The target is the molybdopterin synthase sulfur carrier subunit from Planctomycetota.

Target sequence: MSDVRNIVRVQLFAAARDIAGREVVELEIVRPTEIATLRKQLLEMVPGLQPLANALLWAVNNEYVRDDRVVGPSDAVACFPPVSGG

Starting nanobody, numbered sequentially along the chain: QVQLQESGGGLVQPGGSLRLSCAASGFTVSNTIVGWFRQAPGKEREFVAASLDVGDWTNYADSVKGRFTISTDNAKNTVYLQMNSLNSGDTAVYYCAAAKGVILYYDGPGSYDYWGQGTQVTVSS

Folding the sequences together gives this model.
């Protein structure tokens, strides 16, 4: 049985949210997982993000992180491209 | 306590170069968006450049692109702005700024929570 406790909720903002058509993407994990792996899972689930792939920034618990940061279900994860206001 | 201190400003002839420094304390520059803004007399503060070291991300205003370069020295917790090919339009007080946490708009001064005191750059004609 897939346990809800093994889900990382990725909050999407800006163009990432618009392309995905939703504010949150839920990614299943079996153990604490690197952002690099979640990036691959996100792009498989939402292929429309591929053109933005190199521009996506990742944040965990309101802190920007590199791809080797490990996260679990209790972490607040966000993903979005940088935005210009004007 | 968060502090930002700019240095490296001064008087330079057109075509010259300067390197500004933004030394930070109370936070780590590597995972923080750091922005450079400038303000000429009688004008609004305008965006110059921003960087995020952990994201390998930089962005420049069109007016400085190709002439200015942001870099980061994590060992010194310092961000630099290398300014080349300076002209009179670059005369201004330059400020570095840092955001508390994740921000939406990198080119808006309102996105930044901490500001340095500014350093004057004057390009003589």

All structures and binding changes described here are computer predictions, not laboratory measurements.

## Mutant 1: Y106N

The edit Y106N replaces a tyrosine in the binder's CDR3 that lies against target P82, V83 and S84 and forms a backbone hydrogen bond with V83. Computed binding goes down, so the starting sequence remains the working design. Asparagine keeps that bond and adds another to the V83 backbone, but the packing disappears, as does the hydrogen bond from binder D107 to target S84. A small polar group seems a poor substitute for the ring's broad surface.

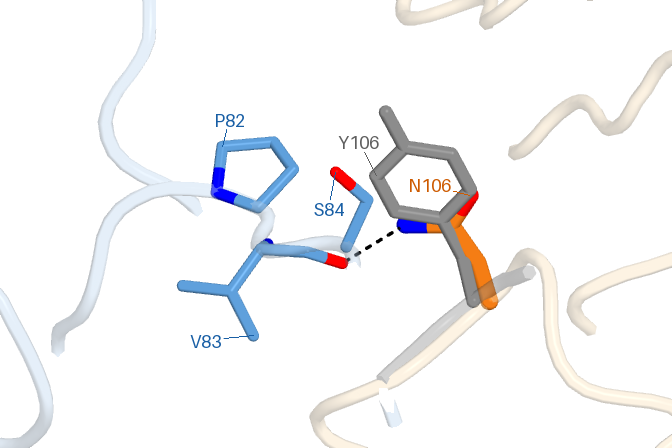
Y106N beside target P82, V83 and S84, with the old side chain in gray, the new one in orange and target residues in blue. Throughout, dashed lines are the polar contacts of just the one model drawn; only those that persist from model to model count as bonds in the text.

## Mutant 2: D107Y

Next along CDR3, D107 rests against target S84 and hydrogen-bonds to both that serine and the backbone of G85. D107Y is predicted to diminish binding sharply and is dropped. No reliable bound structure emerges, so the cause is uncertain, although a bulky ring may not fit so close to the target's tail.

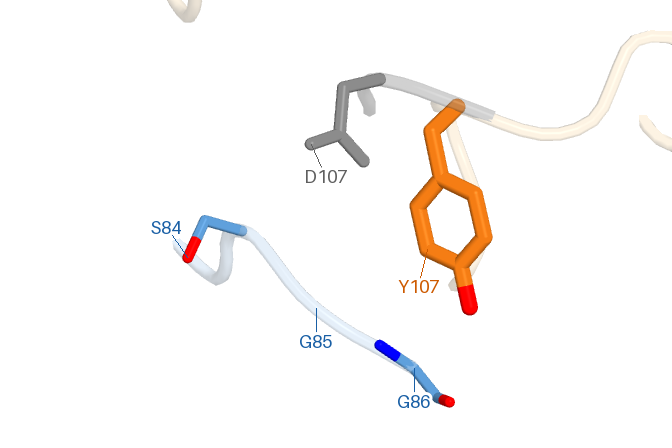
D107Y near target S84, G85 and G86.

## Mutant 3: Y106F

Y106F removes only the hydroxyl from the binder ring that covers target P82, V83 and S84. Computed binding is essentially unchanged, and the working design keeps its tyrosine. Phenylalanine preserves both the packing and the backbone bond to V83, which suggests that the ring matters and the hydroxyl is dispensable.

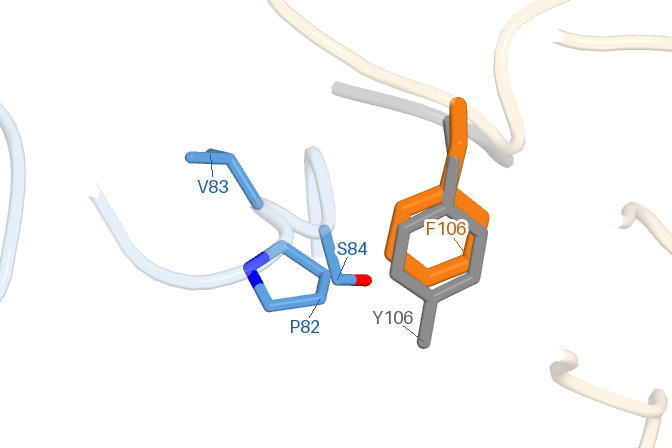
Y106F with target P82, V83 and S84.

## Mutant 4: V54I

In the binder's CDR2, V54 contacts target Y64, V65 and R66, and V54I lengthens it by one carbon. The modelled interface holds steady, and the edit is not kept. Isoleucine meets the same residues. Elsewhere, binder L104 gains a backbone hydrogen bond with target V83, while binder N31 loses its packing against target E63. The extra carbon apparently fits without offering much.

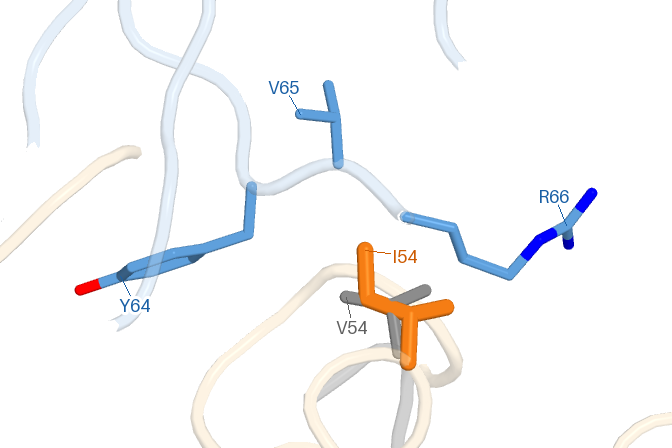
V54I alongside target Y64, V65 and R66.

## Mutant 5: L52Q, D53K and G55R

This mutant combines L52Q, D53K and G55R in CDR2. Beforehand, L52 lies against target L57 and Y64, D53 forms a salt bridge with target R66, and G55 only grazes L57. The modelled interface deteriorates, and all three edits are discarded.

Q52 retains the leucine's partners, but K53 finds no stable contact. R55 reaches target L57 and pairs with D67, while also approaching the like-charged R39. Binder N31 lets go of target E63, and binder V54 of target Y64, though binder L104 gains contacts with target F80 and V83. Added positive charge near the target's arginines may be unfavorable, but no single edit can be blamed.

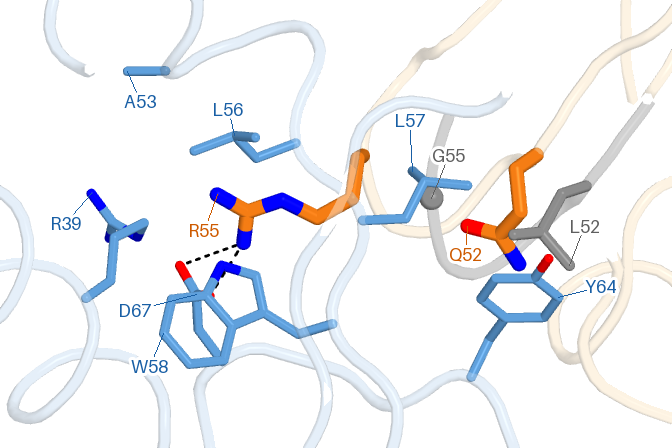
G55R and L52Q among target residues including R39, L57, Y64 and D67.

## Mutant 6: L52F

L52F puts an aromatic ring in place of the binder leucine that touches target L57 and Y64. Computed binding falls steeply, and leucine stays. The mutant cannot be placed on the target with confidence. One plausible explanation is that this hydrophobic site is too cramped for a large, rigid side chain.

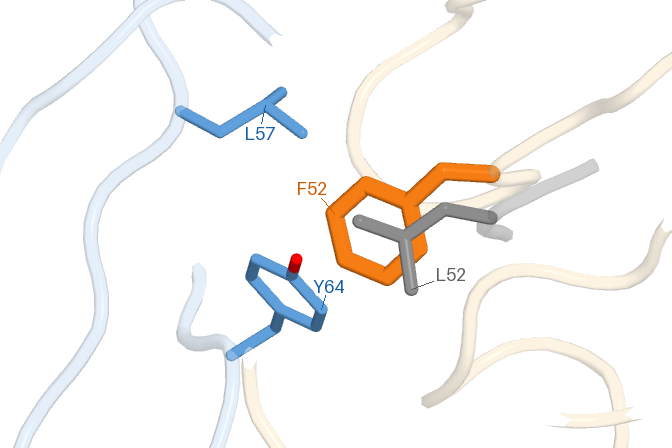
L52F next to target L57 and Y64.

## Mutant 7: V102S

Binder V102, in CDR3, nestles against target N62, Y64 and F80 and makes a backbone hydrogen bond to N62. With V102S the modelled interface deteriorates severely, so the edit is set aside. There is no trustworthy complex to inspect, but serine is smaller and polar, and probably cannot replace valine's nonpolar contact with the target's aromatic rings.

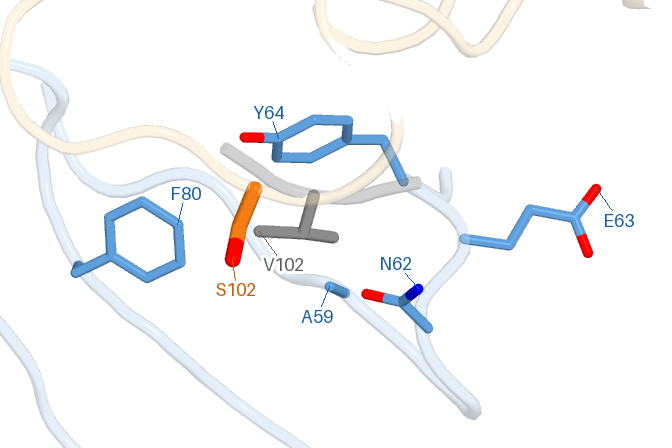
V102S with target A59, N62, E63, Y64 and F80.

## Mutant 8: N31A, V54Y and D107G

The edits N31A, V54Y and D107G alter each of the binder's CDRs. N31 in CDR1 contacts and hydrogen-bonds to target E63, V54 touches target Y64, V65 and R66, and D107 bonds to target S84 and G85. Together they are predicted to boost binding, and this mutant becomes the working design.

A31 gives up E63 and just brushes Y64, Y54 lies against V65 and R66, and G107 forms a backbone-to-backbone hydrogen bond with S84. New packing joins binder W57 to target L57, binder V102 to target A59, and binder L104 to target F80, although binder Y105 loses target S84. The loops may be settling more snugly, with glycine letting the backbones approach where tyrosine might have obstructed them. The gain belongs to the set, since none of these edits is tested alone.

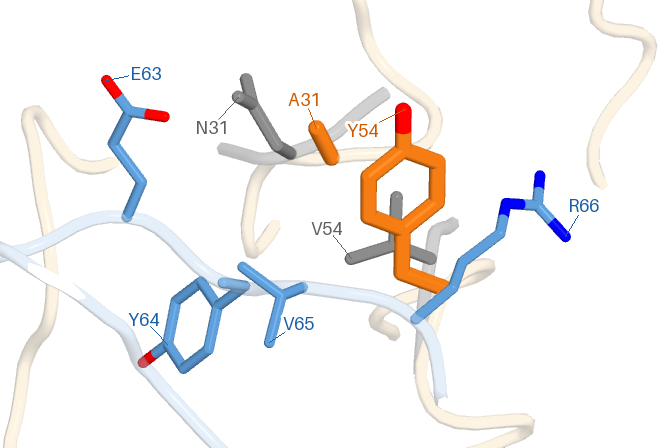
V54Y and N31A beside target E63, Y64, V65 and R66.

## Mutant 9: D53E

D53E extends the binder aspartate that forms a salt bridge with target R66 in the starting complex. Computed binding scarcely moves, and aspartate is retained. Glutamate keeps the negative charge but makes only glancing contact with R66, so a close ion pair here may not be essential to the working design.

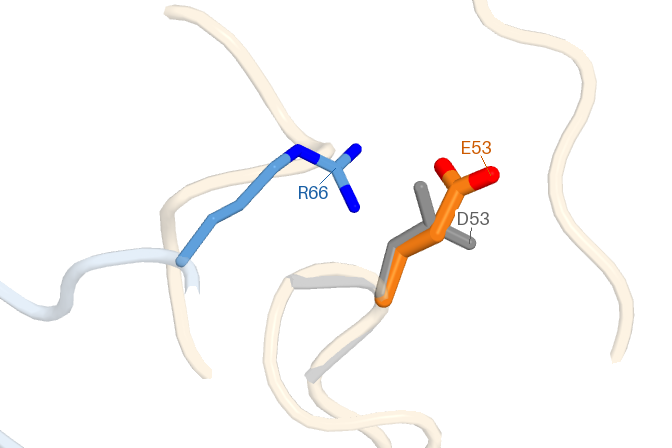
D53E near target R66.

## Mutant 10: G108P

The binder's G108, in CDR3, only skims target S84, G85 and G86. With G108P, computed binding goes up, and the proline joins the working design. Its ring settles against G85, supplying surface that glycine lacks. Proline also restricts the backbone and may help hold the loop in a shape that suits the target's tail.

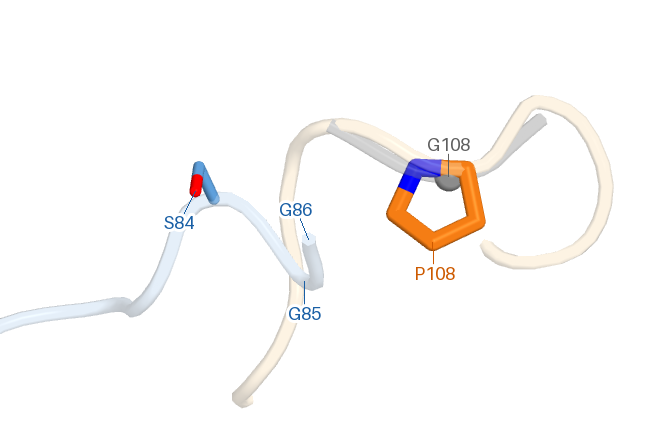
G108P with target S84, G85 and G86.

## Mutant 11: I103G, L104I and Y105L

Here I103G, L104I and Y105L change the middle of CDR3. I103 makes a backbone hydrogen bond to target Y64, L104 contacts target F80 and bonds to the V83 backbone, and Y105 lies against target V83 and G85. The combination is predicted to diminish binding greatly and is not carried forward.

G103 keeps the bond to Y64, but I104 loses both F80 and the bond to V83, and L105 shifts to S84 and G86. Binder W57 and Y106 both lose target P82, and W57 also leaves target L57. New contacts from binder I33 to target V83 and binder Y106 to target G85 apparently do not compensate. The loop seems to slip along the target, though the edits' separate roles are unknown.

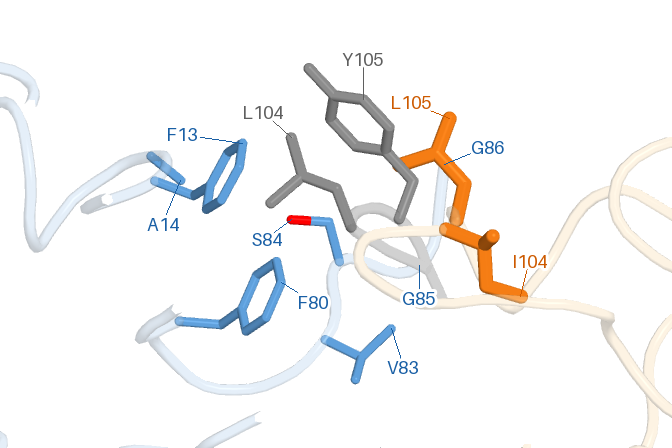
L104I and Y105L among target residues including F80, V83, S84, G85 and G86.

## Mutant 12: Y106G

Y106G removes the entire binder side chain that spans target P82, V83 and S84. The modelled interface deteriorates drastically, and tyrosine stays. No dependable binding arrangement is found. Taken with the asparagine and phenylalanine mutants, this points to the ring as an anchor, and glycine may also loosen the loop.

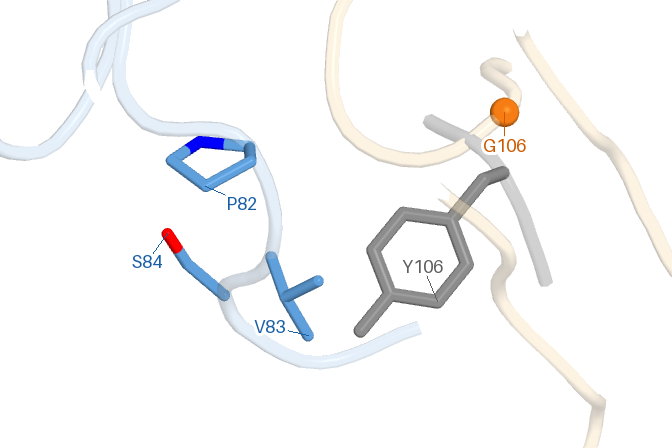
Y106G beside target P82, V83 and S84.

## Mutant 13: L52V

L52V shortens the CDR2 leucine that meets target L57 and Y64. The modelled interface improves, and the working design takes on the valine. V52 keeps both partners, while binder A31 gains a backbone-to-backbone hydrogen bond with target Y64 and binder Y54 comes to rest against that same tyrosine. A compact side chain probably lets the neighboring loops draw closer, which agrees with the large predicted loss for phenylalanine.

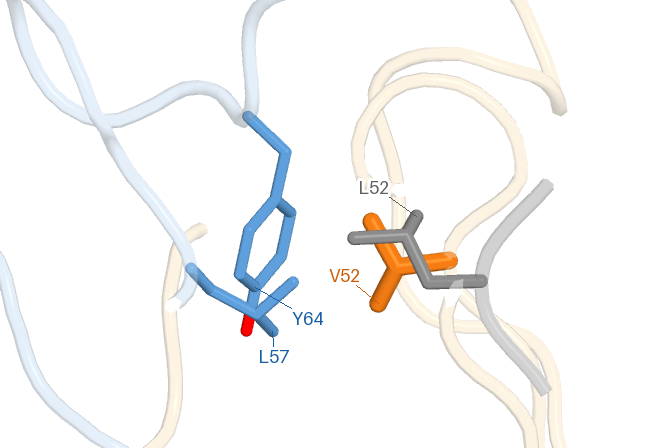
L52V with target L57 and Y64.

## Mutant 14: Y105S

The edit Y105S exchanges the CDR3 tyrosine lying along target V83 and G85 for a small polar residue. It is predicted to diminish binding and is left out. Serine makes only faint contact with V83, S84 and G85, and no new interaction appears elsewhere. It is probably too short to cover this stretch of the tail.

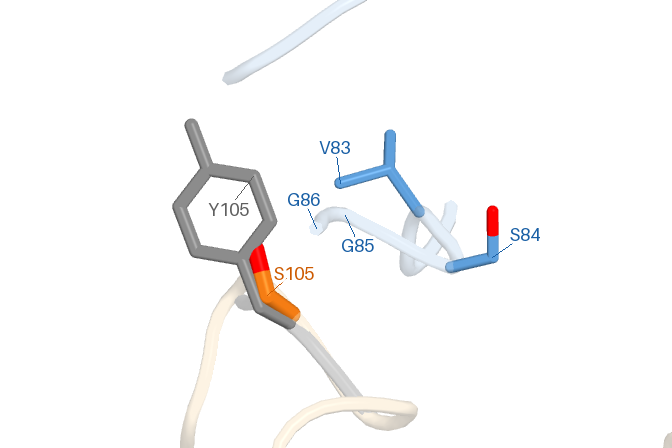
Y105S near target V83, S84, G85 and G86.

## Mutant 15: G101Y, V102Y and I103M

This mutant carries G101Y, V102Y and I103M in CDR3. G101 lightly touches target N62 and Y64. V102 sits among target A59, N62, E63, Y64 and F80, with a backbone hydrogen bond to N62, and I103 bonds through its backbone to Y64. Computed binding drops, leaving the working design as it is.

Y101 contacts N62, and M103 keeps the bond to Y64. Y102 reaches further, to F13 and A78, but loses E63 and the bond to N62. Binder L104 trades target F80 for A14, and binder A31 picks up target E63. The added bulk may displace the loop despite the new contacts, although no edit is isolated.

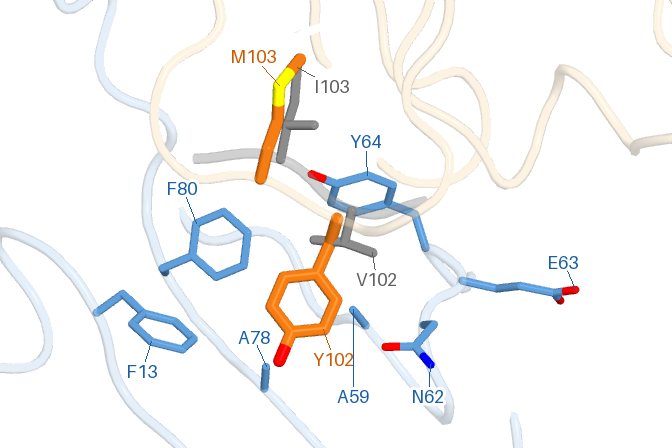
V102Y and I103M among target residues including F13, N62, Y64, A78 and F80.

## Mutant 16: V102I

V102I adds a carbon to the binder valine surrounded by target A59, N62, E63, Y64 and F80. Computed binding stays level, and valine is kept. Isoleucine preserves the backbone bond to N62 and the contacts with A59, Y64 and F80, but no longer lies against N62 or E63. The site appears to accept either branched hydrophobic residue.

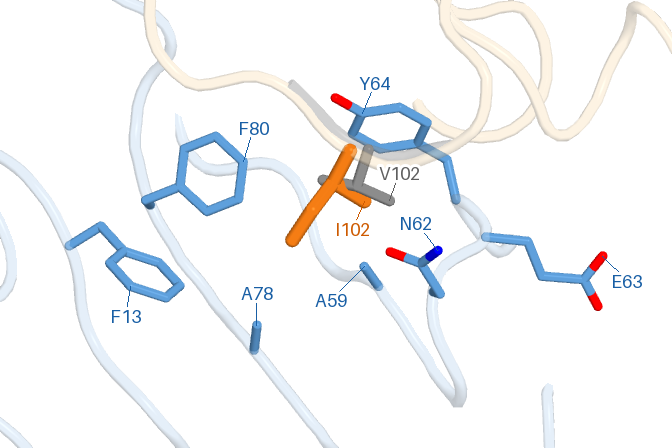
V102I with target residues including A59, N62, E63, Y64 and F80.

## What the target wants

The best design is mutant 13, which carries N31A, L52V, V54Y, D107G and G108P. Its interface is modelled with confidence, and its predicted binding is far better than that of the starting nanobody.

Final sequence: QVQLQESGGGLVQPGGSLRLSCAASGFTVSATIVGWFRQAPGKEREFVAASVDYGDWTNYADSVKGRFTISTDNAKNTVYLQMNSLNSGDTAVYYCAAAKGVILYYGPPGSYDYWGQGTQVTVSS

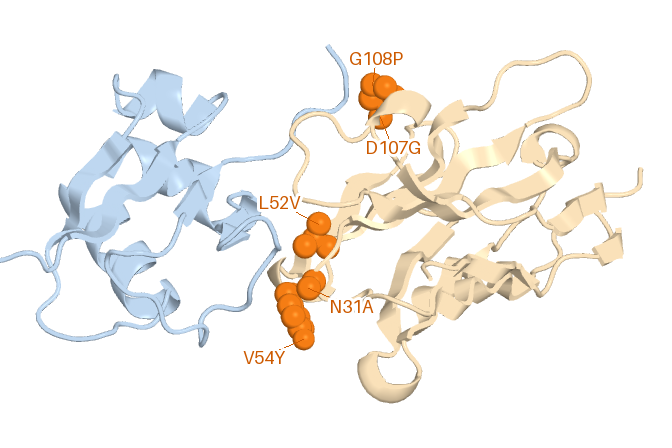
The whole final complex, with the target in pale blue, the binder in pale orange and the side chains that differ from the start as orange spheres.

The predictions favor a binder that grips two regions. Around target Y64, binder A31, I33, V52, Y54, V102 and I103 combine close packing with backbone hydrogen bonds. Position 52 does best with a compact hydrophobic residue, and position 102, which also reaches target F80, suits valine or isoleucine. Alanine at 31 and tyrosine at 54 are supported only as part of a set with G107.

Along target P82 to G85, the predictions favor an aromatic ring at binder 106, tyrosine over serine at 105 and proline at 108. Binder L104, Y106 and G107 hydrogen-bond to the target's backbone, while binder W57 bridges target L57 and P82.

The changes to avoid are large rings at binder 52 or 107, serine at 102, and small side chains at 105 or 106. Combined edits that add positive charge to CDR2, crowd positions 101 to 103 or rework 103 to 105 also lower predicted binding.